Antibody Fv Variants at a Helical Face of Sulfurtransferase TusA

The antibody covered a largely helical face of the sulfurtransferase TusA from Pseudomonadota. A nonpolar patch lay at its center, with mostly basic side chains along one edge and a mixture of charged and polar ones along the other.

Target sequence: MTEHLLDARGLTCPLPILRARKQLKLLEAGQCLTVLATDPSARRDFPSFCAQTGQRLVEESCDADGVLRFVIEKGA

Starting Fv: VH: EVQLQQSGAELVRPGALVKLSCKASGFTFEFELMHWVKQRPEQGLEWIGRIFLDDGDTIYDPKFQGKASITADTSSNTAYLQLSSLTSEDTAVYYCARQVFSPDEYNKFYWGQGTSVTVSS VL: DIQMTQSPASLSVSVGETVTITCRASENIYNDLAWYQQKQGKSPQLLVYAASNLADGVPSRFSGSGSGTQYSLKINSLQSEDFGNYYCQHNYFMGPLTFGGGTKLEIK

Predicted structure:
């Protein structure tokens, strides 16, 4: 499986979402995009984005340095 | 400098259809959305919907579903608002607003001059 | 769905006074709030973006503040050219746009 990564650390709302949207349009259903973010609003933005656009949020985590990680599966 | 040029005023009869345009010019941003906003005489601002200029992805406020249709021509950087089955409630000024994003500028809007639509029997 | 409650609906004040207009959001909007001035017959003109950043060419007597769910626009030392309508606006990433109901500022 080709790993798809979007590094959105340092970007503020709504740029992480807009870039993730653009990357997901290039993927086929079932492929995953991993997004790294540091803007706290991403905790709300990514679940909402996935619900609104039919993507599946398969992972949400935060590391010891405060970096948020989202794994998003492209929907049908 | 970013500029928005809207089409001219419309005087139309009830039941007619009108198509308004909004052309964006100036320098290009990574992400651009075009919004349409209605303002009836001496009333507040009502959001109609928006379109991404690059791929045509569109959403509407539910109360404009069936009334409004938003499209874009990406080659000319122009968005359109079509209003159908016009009534006196559609008499308003219609603004386009270009929403742009860049790493240095956060959530910035540029407004067109407005297009007056008058529905008169 | 986010709701914006703007108050007051109208103000009648004298030149030189200080005015504060408020907007309350139904939930945290993370400083995604703009303030606009609209003169009669004109399009809205941006005053403040991202809650507190003054737009280019806007006089320093205007300022925005707030966070979370409560935001304010302050006009110090009101000038006669400041009369008109004021709107707050929230835009959560890809829309919708949510406008406050507006404040009509009249010079006494």
């Amino acid at each position: 499986m080709t790993e798809h990564l979007l590094d959105a650390r340092g970007l503020t709302c709504p740029l992480p979402i807009l870039r993730a949207r653009k990357q997901l349009k290039l993927l086929e259903a079932g492929q995953c995009l991993t997004v790294l973010a540091t803007d706290p609003s991403a905790r709300r933005d990514f679940p909402s984005f996935c619900a609104q656009t039919g993507q599946r949020l398969v992972e949400e985590s935060c590391d010891a340095d405060g970096v948020l990680r989202f794994v998003i599966e492209k929907g049908a | 400098e970013v500029q928005l040029q809207q089409s001219g005023a419309e005087l139309v009869r009830p039941g007619a259809l009108v198509k308004l345009s909004c052309k964006a010019s100036g320098f290009t941003f990574e992400f651009e959305l075009m919004h349409w906003v209605k303002q009836r005489p001496e009333q507040g601002l009502e959001w109609i919907g928006r379109i991404f200029l690059d791929d045509g992805d569109t959403i509407y406020d539910p109360k404009f579903q069936g009334k409004a249709s938003i499209t874009a021509d990406t080659s000319s950087n122009t968005a359109y608002l079509q209003l159908s089955s016009l009534t006196s409630e559609d008499t308003a000024v219609y603004y386009c607003a270009r929403q742009v994003f860049s790493p240095d500028e956060y959530n910035k809007f540029y407004w067109g001059q407005g297009t007056s639509v008058t529905v008169s029997s | 769905d986010i709701q914006m409650t703007q108050s007051p609906a109208s103000l009648s004040v004298s030149v030189g006074e200080t005015v504060t207009i408020t907007c309350r959001a139904s939930e945290n909007i993370y400083n995604d709030l703009a303030w606009y001035q609209q003169k009669q017959g004109k399009s809205p003109q941006l005053l403040v973006y991202a809650a507190s950043n003054l737009a280019d060419g806007v006089p320093s007597r205007f300022s925005g503040s707030g966070s979370g769910t409560q935001y304010s626009l302050k006009i110090n030392s009101l000038q006669s050219e400041d009369f008109g309508n004021y709107y707050c606006q929230h835009n959560y990433f890809m829309g919708p746009l949510t406008f406050g109901g507006g404040t009509k500022l009249e010079i006494k």

All structures and outcomes here were computed predictions, and none came from an experiment. Numbering runs sequentially along each chain, without an antibody numbering scheme. Antibody residues are marked heavy-chain or light-chain; unmarked residues belong to TusA.

At the start, heavy-chain F31, F52 and F101 and light-chain M94 surrounded L18, while light-chain F93 lay against P14 and I17. Heavy-chain E30 paired with R19, heavy-chain D55 with R21 and K25, and heavy-chain D57 with R21. Light-chain Y30 and Y92 rested on R44. Each variant was made from, and compared with, the best design so far, called the parent.

Variant 1. Heavy-chain E30A + D57S + Y106I ranked lower than the starting design. The substitutions removed the carboxylates that had paired with R19 and R21, and the tyrosine that had covered C13 and P14 and hydrogen-bonded to the C13 backbone. The variant could not be placed reliably on TusA, so its own contacts were unknown.

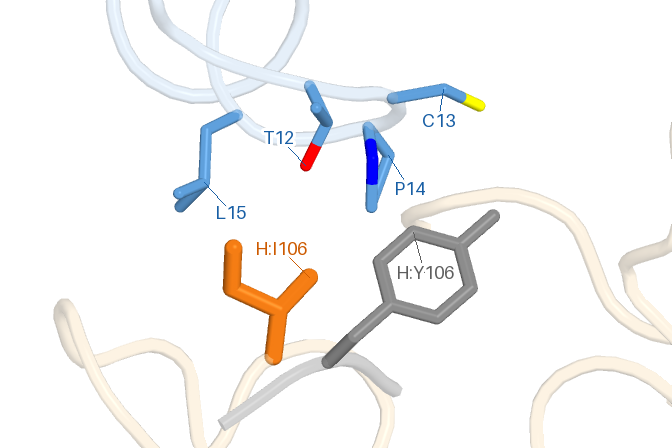
Heavy-chain Y106I overlaid on the parent's pose near T12, C13, P14 and L15, with the old side chain gray, the new one orange and target residues blue. Here and below, any dashes link polar atoms that lie close in one sampled model; the discussion ignores those that don't recur across predictions.

Variant 2. With heavy-chain Y106H and light-chain M94L + G95Y, the modelled interaction got stronger. The histidine traded the tyrosine's contacts for a hydrogen bond to T12 and packing against L15. The leucine kept the methionine's contact with F49, left L18 to light-chain F93, and formed a backbone hydrogen bond to Q52. The new tyrosine hydrogen-bonded to S48, where glycine had offered no side chain. Any of these could have helped, and all were carried forward.

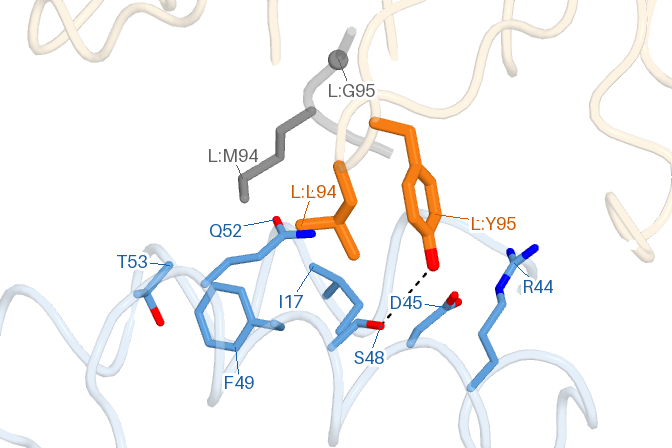
Light-chain M94L + G95Y beside S48, F49 and Q52.

Variant 3. Heavy-chain M34Q + P103E with light-chain Y30D + L97Y was predicted to bind better and became the parent. In CDR-H3, proline had rested on L15; glutamate reached L11 and formed a salt bridge with R19. In CDR-L1, aspartate added a salt bridge to the tyrosine's former packing on R44. The other two positions made no lasting contact before or after. Charge pairing at both edges was a plausible, though unisolated, explanation.

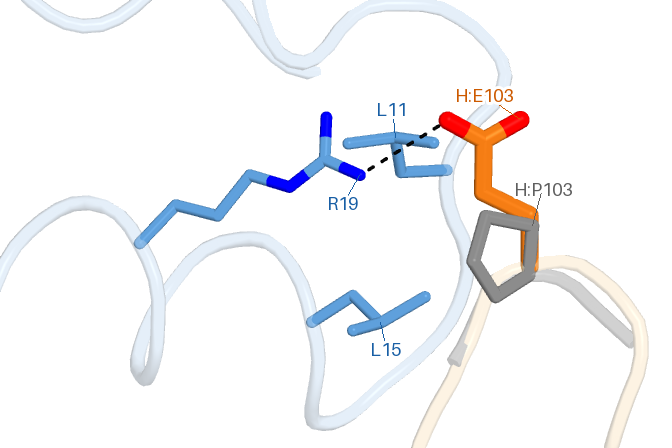
Heavy-chain P103E with L11, L15 and R19.

Variant 4. Heavy-chain F31W weakened predicted binding. The larger ring in CDR-H1 still met L15, L18 and R19 but no longer K22, and heavy-chain D57 lost its salt bridge to R21. Tryptophan may have fitted this site less well than phenylalanine.

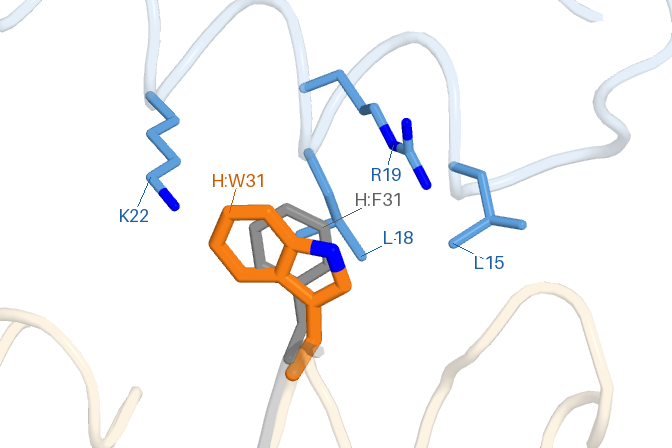
Heavy-chain F31W among L15, L18, R19 and K22.

Variant 5. Heavy-chain S102K with light-chain D32Q + Y92S + F93M ranked lower. The methionine preserved packing on P14, I17 and L18, and the serine hydrogen-bonded to D45, where tyrosine had packed. Glutamine replaced a salt bridge to R44 with hydrogen bonds to R44 and D45. The lysine found no partner, and heavy-chain D57 again parted from R21. With contacts both gained and lost, no single cause emerged.

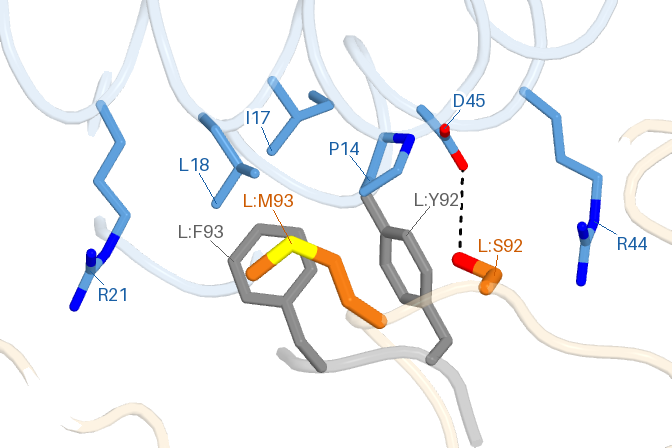
Light-chain Y92S + F93M near P14, I17, L18, R44 and D45.

Variant 6. Heavy-chain F52P left the ranking essentially unchanged, and the parent was kept. The CDR-H2 phenylalanine had lain against L18 and R21, whereas proline only grazed R21. Light-chain contacts rearranged around R44 and D45. The ring appeared dispensable, perhaps because other residues also covered L18.

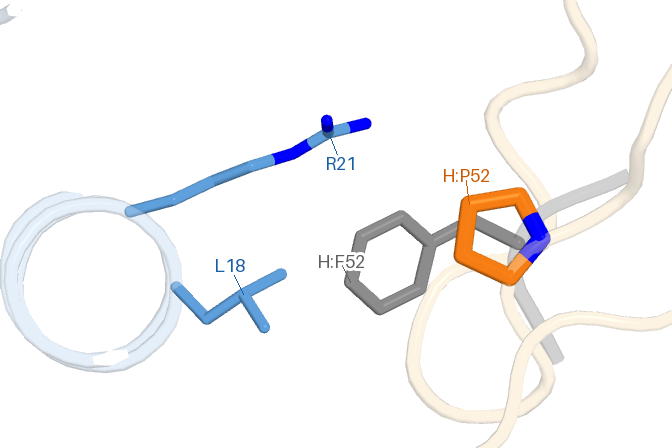
Heavy-chain F52P beside L18 and R21.

Variant 7. Predicted binding was much weaker with heavy-chain F31M + F101V + E103Q and light-chain D30N. The methionine retained only L18 from the ring's broad footprint, although the valine kept P14 and L18 and added L15. The neutral amides gave up the salt bridges to R19 and R44 gained in variant 3. Lost charge pairing and reduced packing probably both contributed.

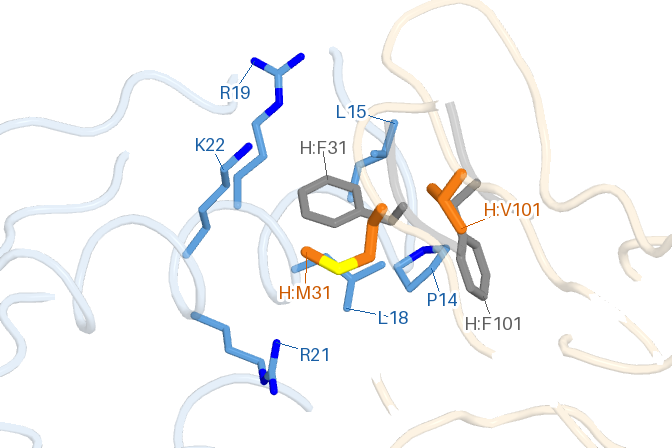
Heavy-chain F31M + F101V against P14, L15, L18 and R19.

Variant 8. Heavy-chain E30H was predicted to bind worse. Glutamate had formed a salt bridge with R19, but histidine, which is mostly uncharged at neutral pH, made no steady contact. This single substitution suggested that the acid mattered even with heavy-chain E103 available to the same arginine.

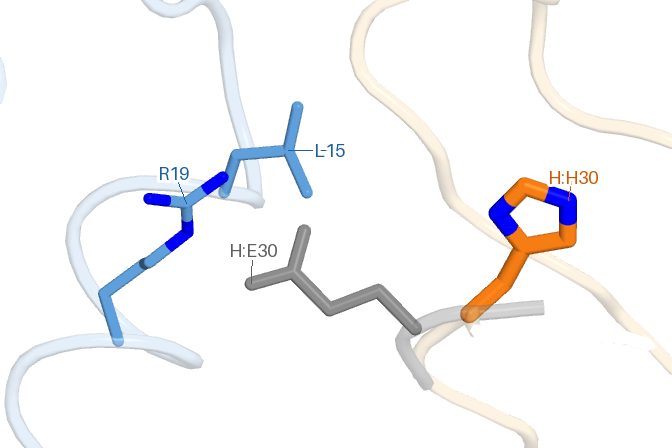
Heavy-chain E30H near L15 and R19.

Variant 9. Heavy-chain F31L + F101L with light-chain F93H + Y95F ranked far lower. The first leucine lost steady contact altogether, and the second kept L18 but not P14. The histidine turned from the nonpolar patch to D45, while the new phenylalanine remained against Q52. The pose shifted, and the salt bridges to R19 disappeared. The original rings may together have held the Fv in register.

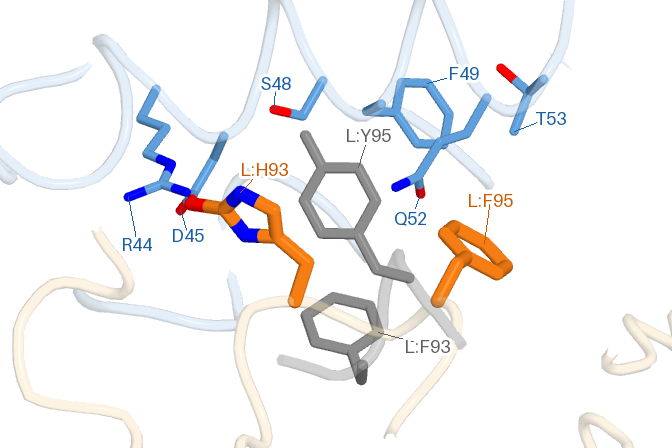
Light-chain F93H + Y95F near D45, Q52 and T53, with the parent overlaid on the variant's pose.

Variant 10. With heavy-chain E30T + F52Y + D55A and light-chain Y95H, the modelled interaction became much weaker. No dependable pose emerged. Removing the acids that had faced R19, R21 and K25 was a likely cause, though the changes to the rings beside L18 and Q52 could not be excluded.

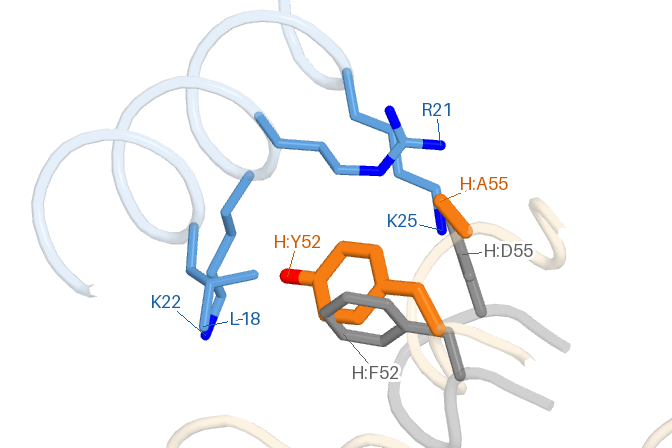
Heavy-chain F52Y + D55A with L18, R21, K22 and K25.

Variant 11. Light-chain I29L ranked about level with the parent and was not retained. A backbone hydrogen bond to R44 gave way to a glancing contact, suggesting that this CDR-L1 bond contributed little.

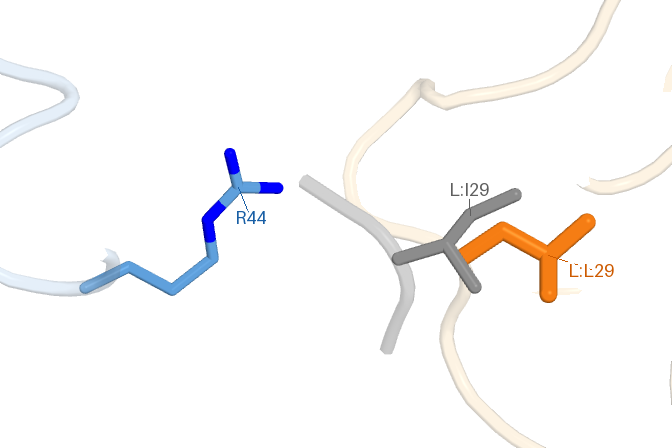
Light-chain I29L next to R44.

Variant 12. Heavy-chain D54I + S102D with light-chain F93Y + L94I was predicted to bind far worse. The Fv adopted a different pose. Heavy-chain residue 54, formerly at the fringe of R21, now met F49, and the new aspartate had no partner. In CDR-L3, the tyrosine left P14, I17 and L18 for T12, and the isoleucine lost F49 and Q52. Even conservative substitutions may have unsettled this loop, but the heavy-chain changes could also have been responsible.

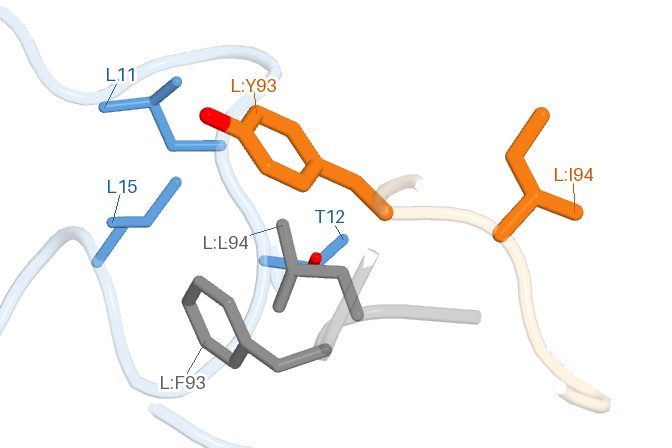
Light-chain F93Y + L94I with L11, T12 and L15, the parent overlaid on the variant's pose.

Variant 13. Light-chain D32R made no appreciable difference to predicted binding, so the parent stayed. Aspartate had paired with R44, and arginine paired with D45 instead. Opposite charges side by side on TusA apparently let this position accept either sign.

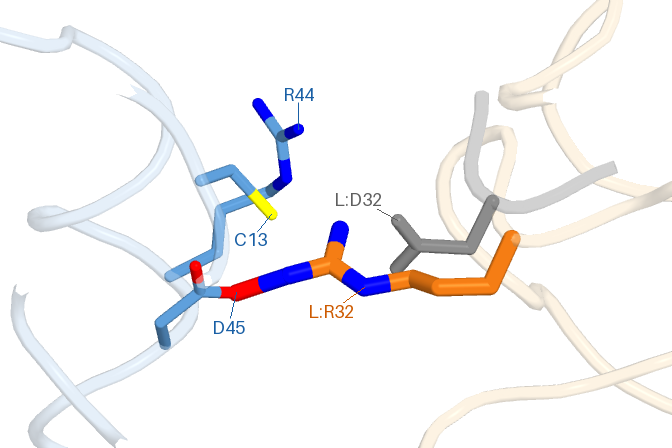
Light-chain D32R near R44 and D45.

Variant 14. Heavy-chain E30Y + D55G with light-chain Y95F ranked far below the parent. As in variant 10, the acids facing R19, R21 and K25 were gone and the placement was unreliable. The repetition pointed toward these charges, although the light-chain tyrosine beside Q52 had changed both times too.

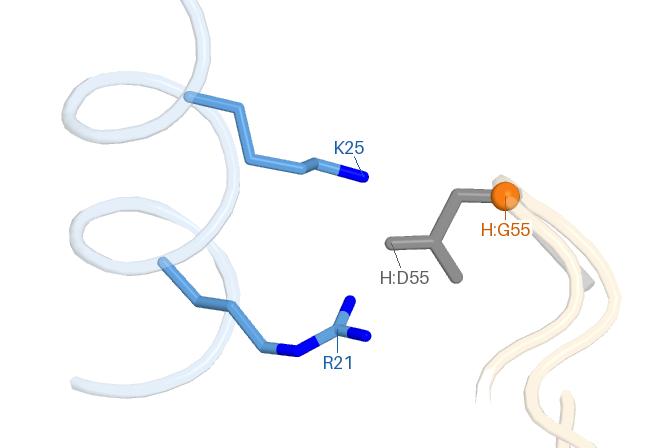
Heavy-chain D55G overlaid on the parent's pose beside R21 and K25.

Variant 15. Heavy-chain L33F strengthened the modelled interaction and became the parent. Leucine at this CDR-H1 position had made no lasting contact, whereas phenylalanine reached L18. Heavy-chain D54 gained a salt bridge with K22, and light-chain F93 exchanged contact with L18 for C13. The larger ring probably filled spare room over the nonpolar patch.

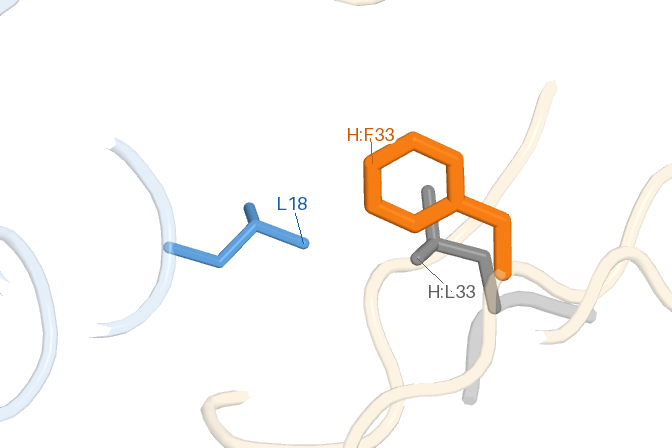
Heavy-chain L33F with L18.

Variant 16. Heavy-chain H106P + N107D with light-chain Y95D ranked much as the parent did and was set aside. Neither heavy-chain position engaged TusA steadily before or after, the histidine having lost its earlier contacts by this stage. The aspartate only brushed Q52, where tyrosine had packed. These positions appeared tolerant.

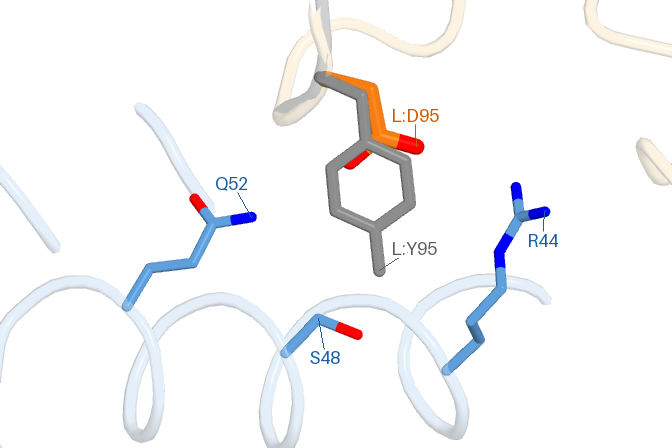
Light-chain Y95D near R44, S48 and Q52.

Variant 17. Predicted binding fell sharply with heavy-chain F52D + D55E + F101L and light-chain Y95W. The aspartate formed a salt bridge with R21, while the glutamate kept only the bridge to K25. Heavy-chain positions 52 and 101 both lost L18, and the tryptophan merely skimmed R44, S48 and Q52. Salt bridges from heavy-chain D54 to K22 and light-chain D30 to R44 vanished, although light-chain E27 now paired with R44. The new pairings apparently could not offset the combined losses.

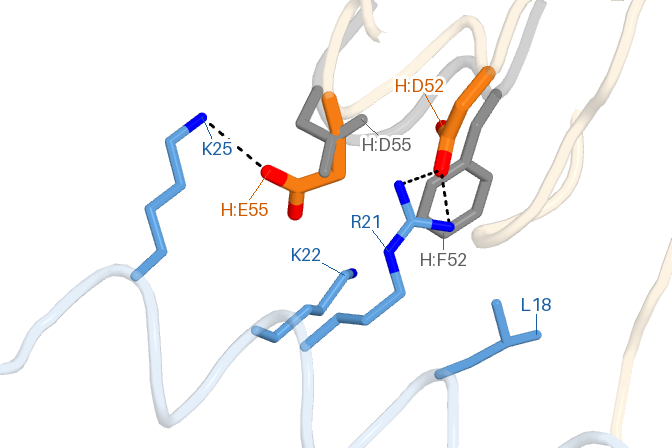
Heavy-chain F52D + D55E with L18, R21, K22 and K25.

Variant 15 was the best overall, ranking far above the start with a confidently predicted interface. It carried heavy-chain L33F + M34Q + P103E + Y106H and light-chain Y30D + M94L + G95Y + L97Y.

Final Fv: VH: EVQLQQSGAELVRPGALVKLSCKASGFTFEFEFQHWVKQRPEQGLEWIGRIFLDDGDTIYDPKFQGKASITADTSSNTAYLQLSSLTSEDTAVYYCARQVFSEDEHNKFYWGQGTSVTVSS VL: DIQMTQSPASLSVSVGETVTITCRASENIDNDLAWYQQKQGKSPQLLVYAASNLADGVPSRFSGSGSGTQYSLKINSLQSEDFGNYYCQHNYFLYPYTFGGGTKLEIK

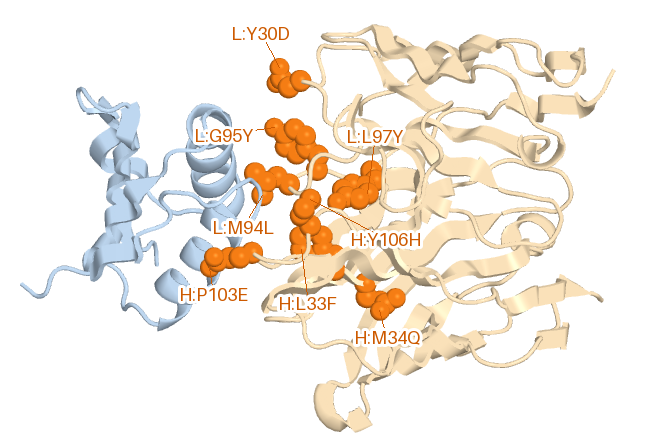
The final complex, with TusA pale blue, the Fv pale orange and side chains that differ from the start as orange spheres.

The predictions favored a nonpolar center flanked by acids. Phenylalanine suited heavy-chain 31 and 33 over L18, with single substitutions supporting both. Phenylalanines at heavy-chain 101 and light-chain 93 covered P14, and leucine at light-chain 94 covered F49, though these were changed only in combinations. Among the acids, heavy-chain E30 opposite R19 had the clearest support. Heavy-chain E103 also faced R19, heavy-chain D54, D55 and D57 met K22, R21 and K25, and light-chain D30 met R44. Heavy-chain 52, 106 and 107 and light-chain 29, 32 and 95 allowed some latitude. The predictions disfavored neutralizing the acids along the basic edge, enlarging heavy-chain F31 to tryptophan, and replacing several central rings at once.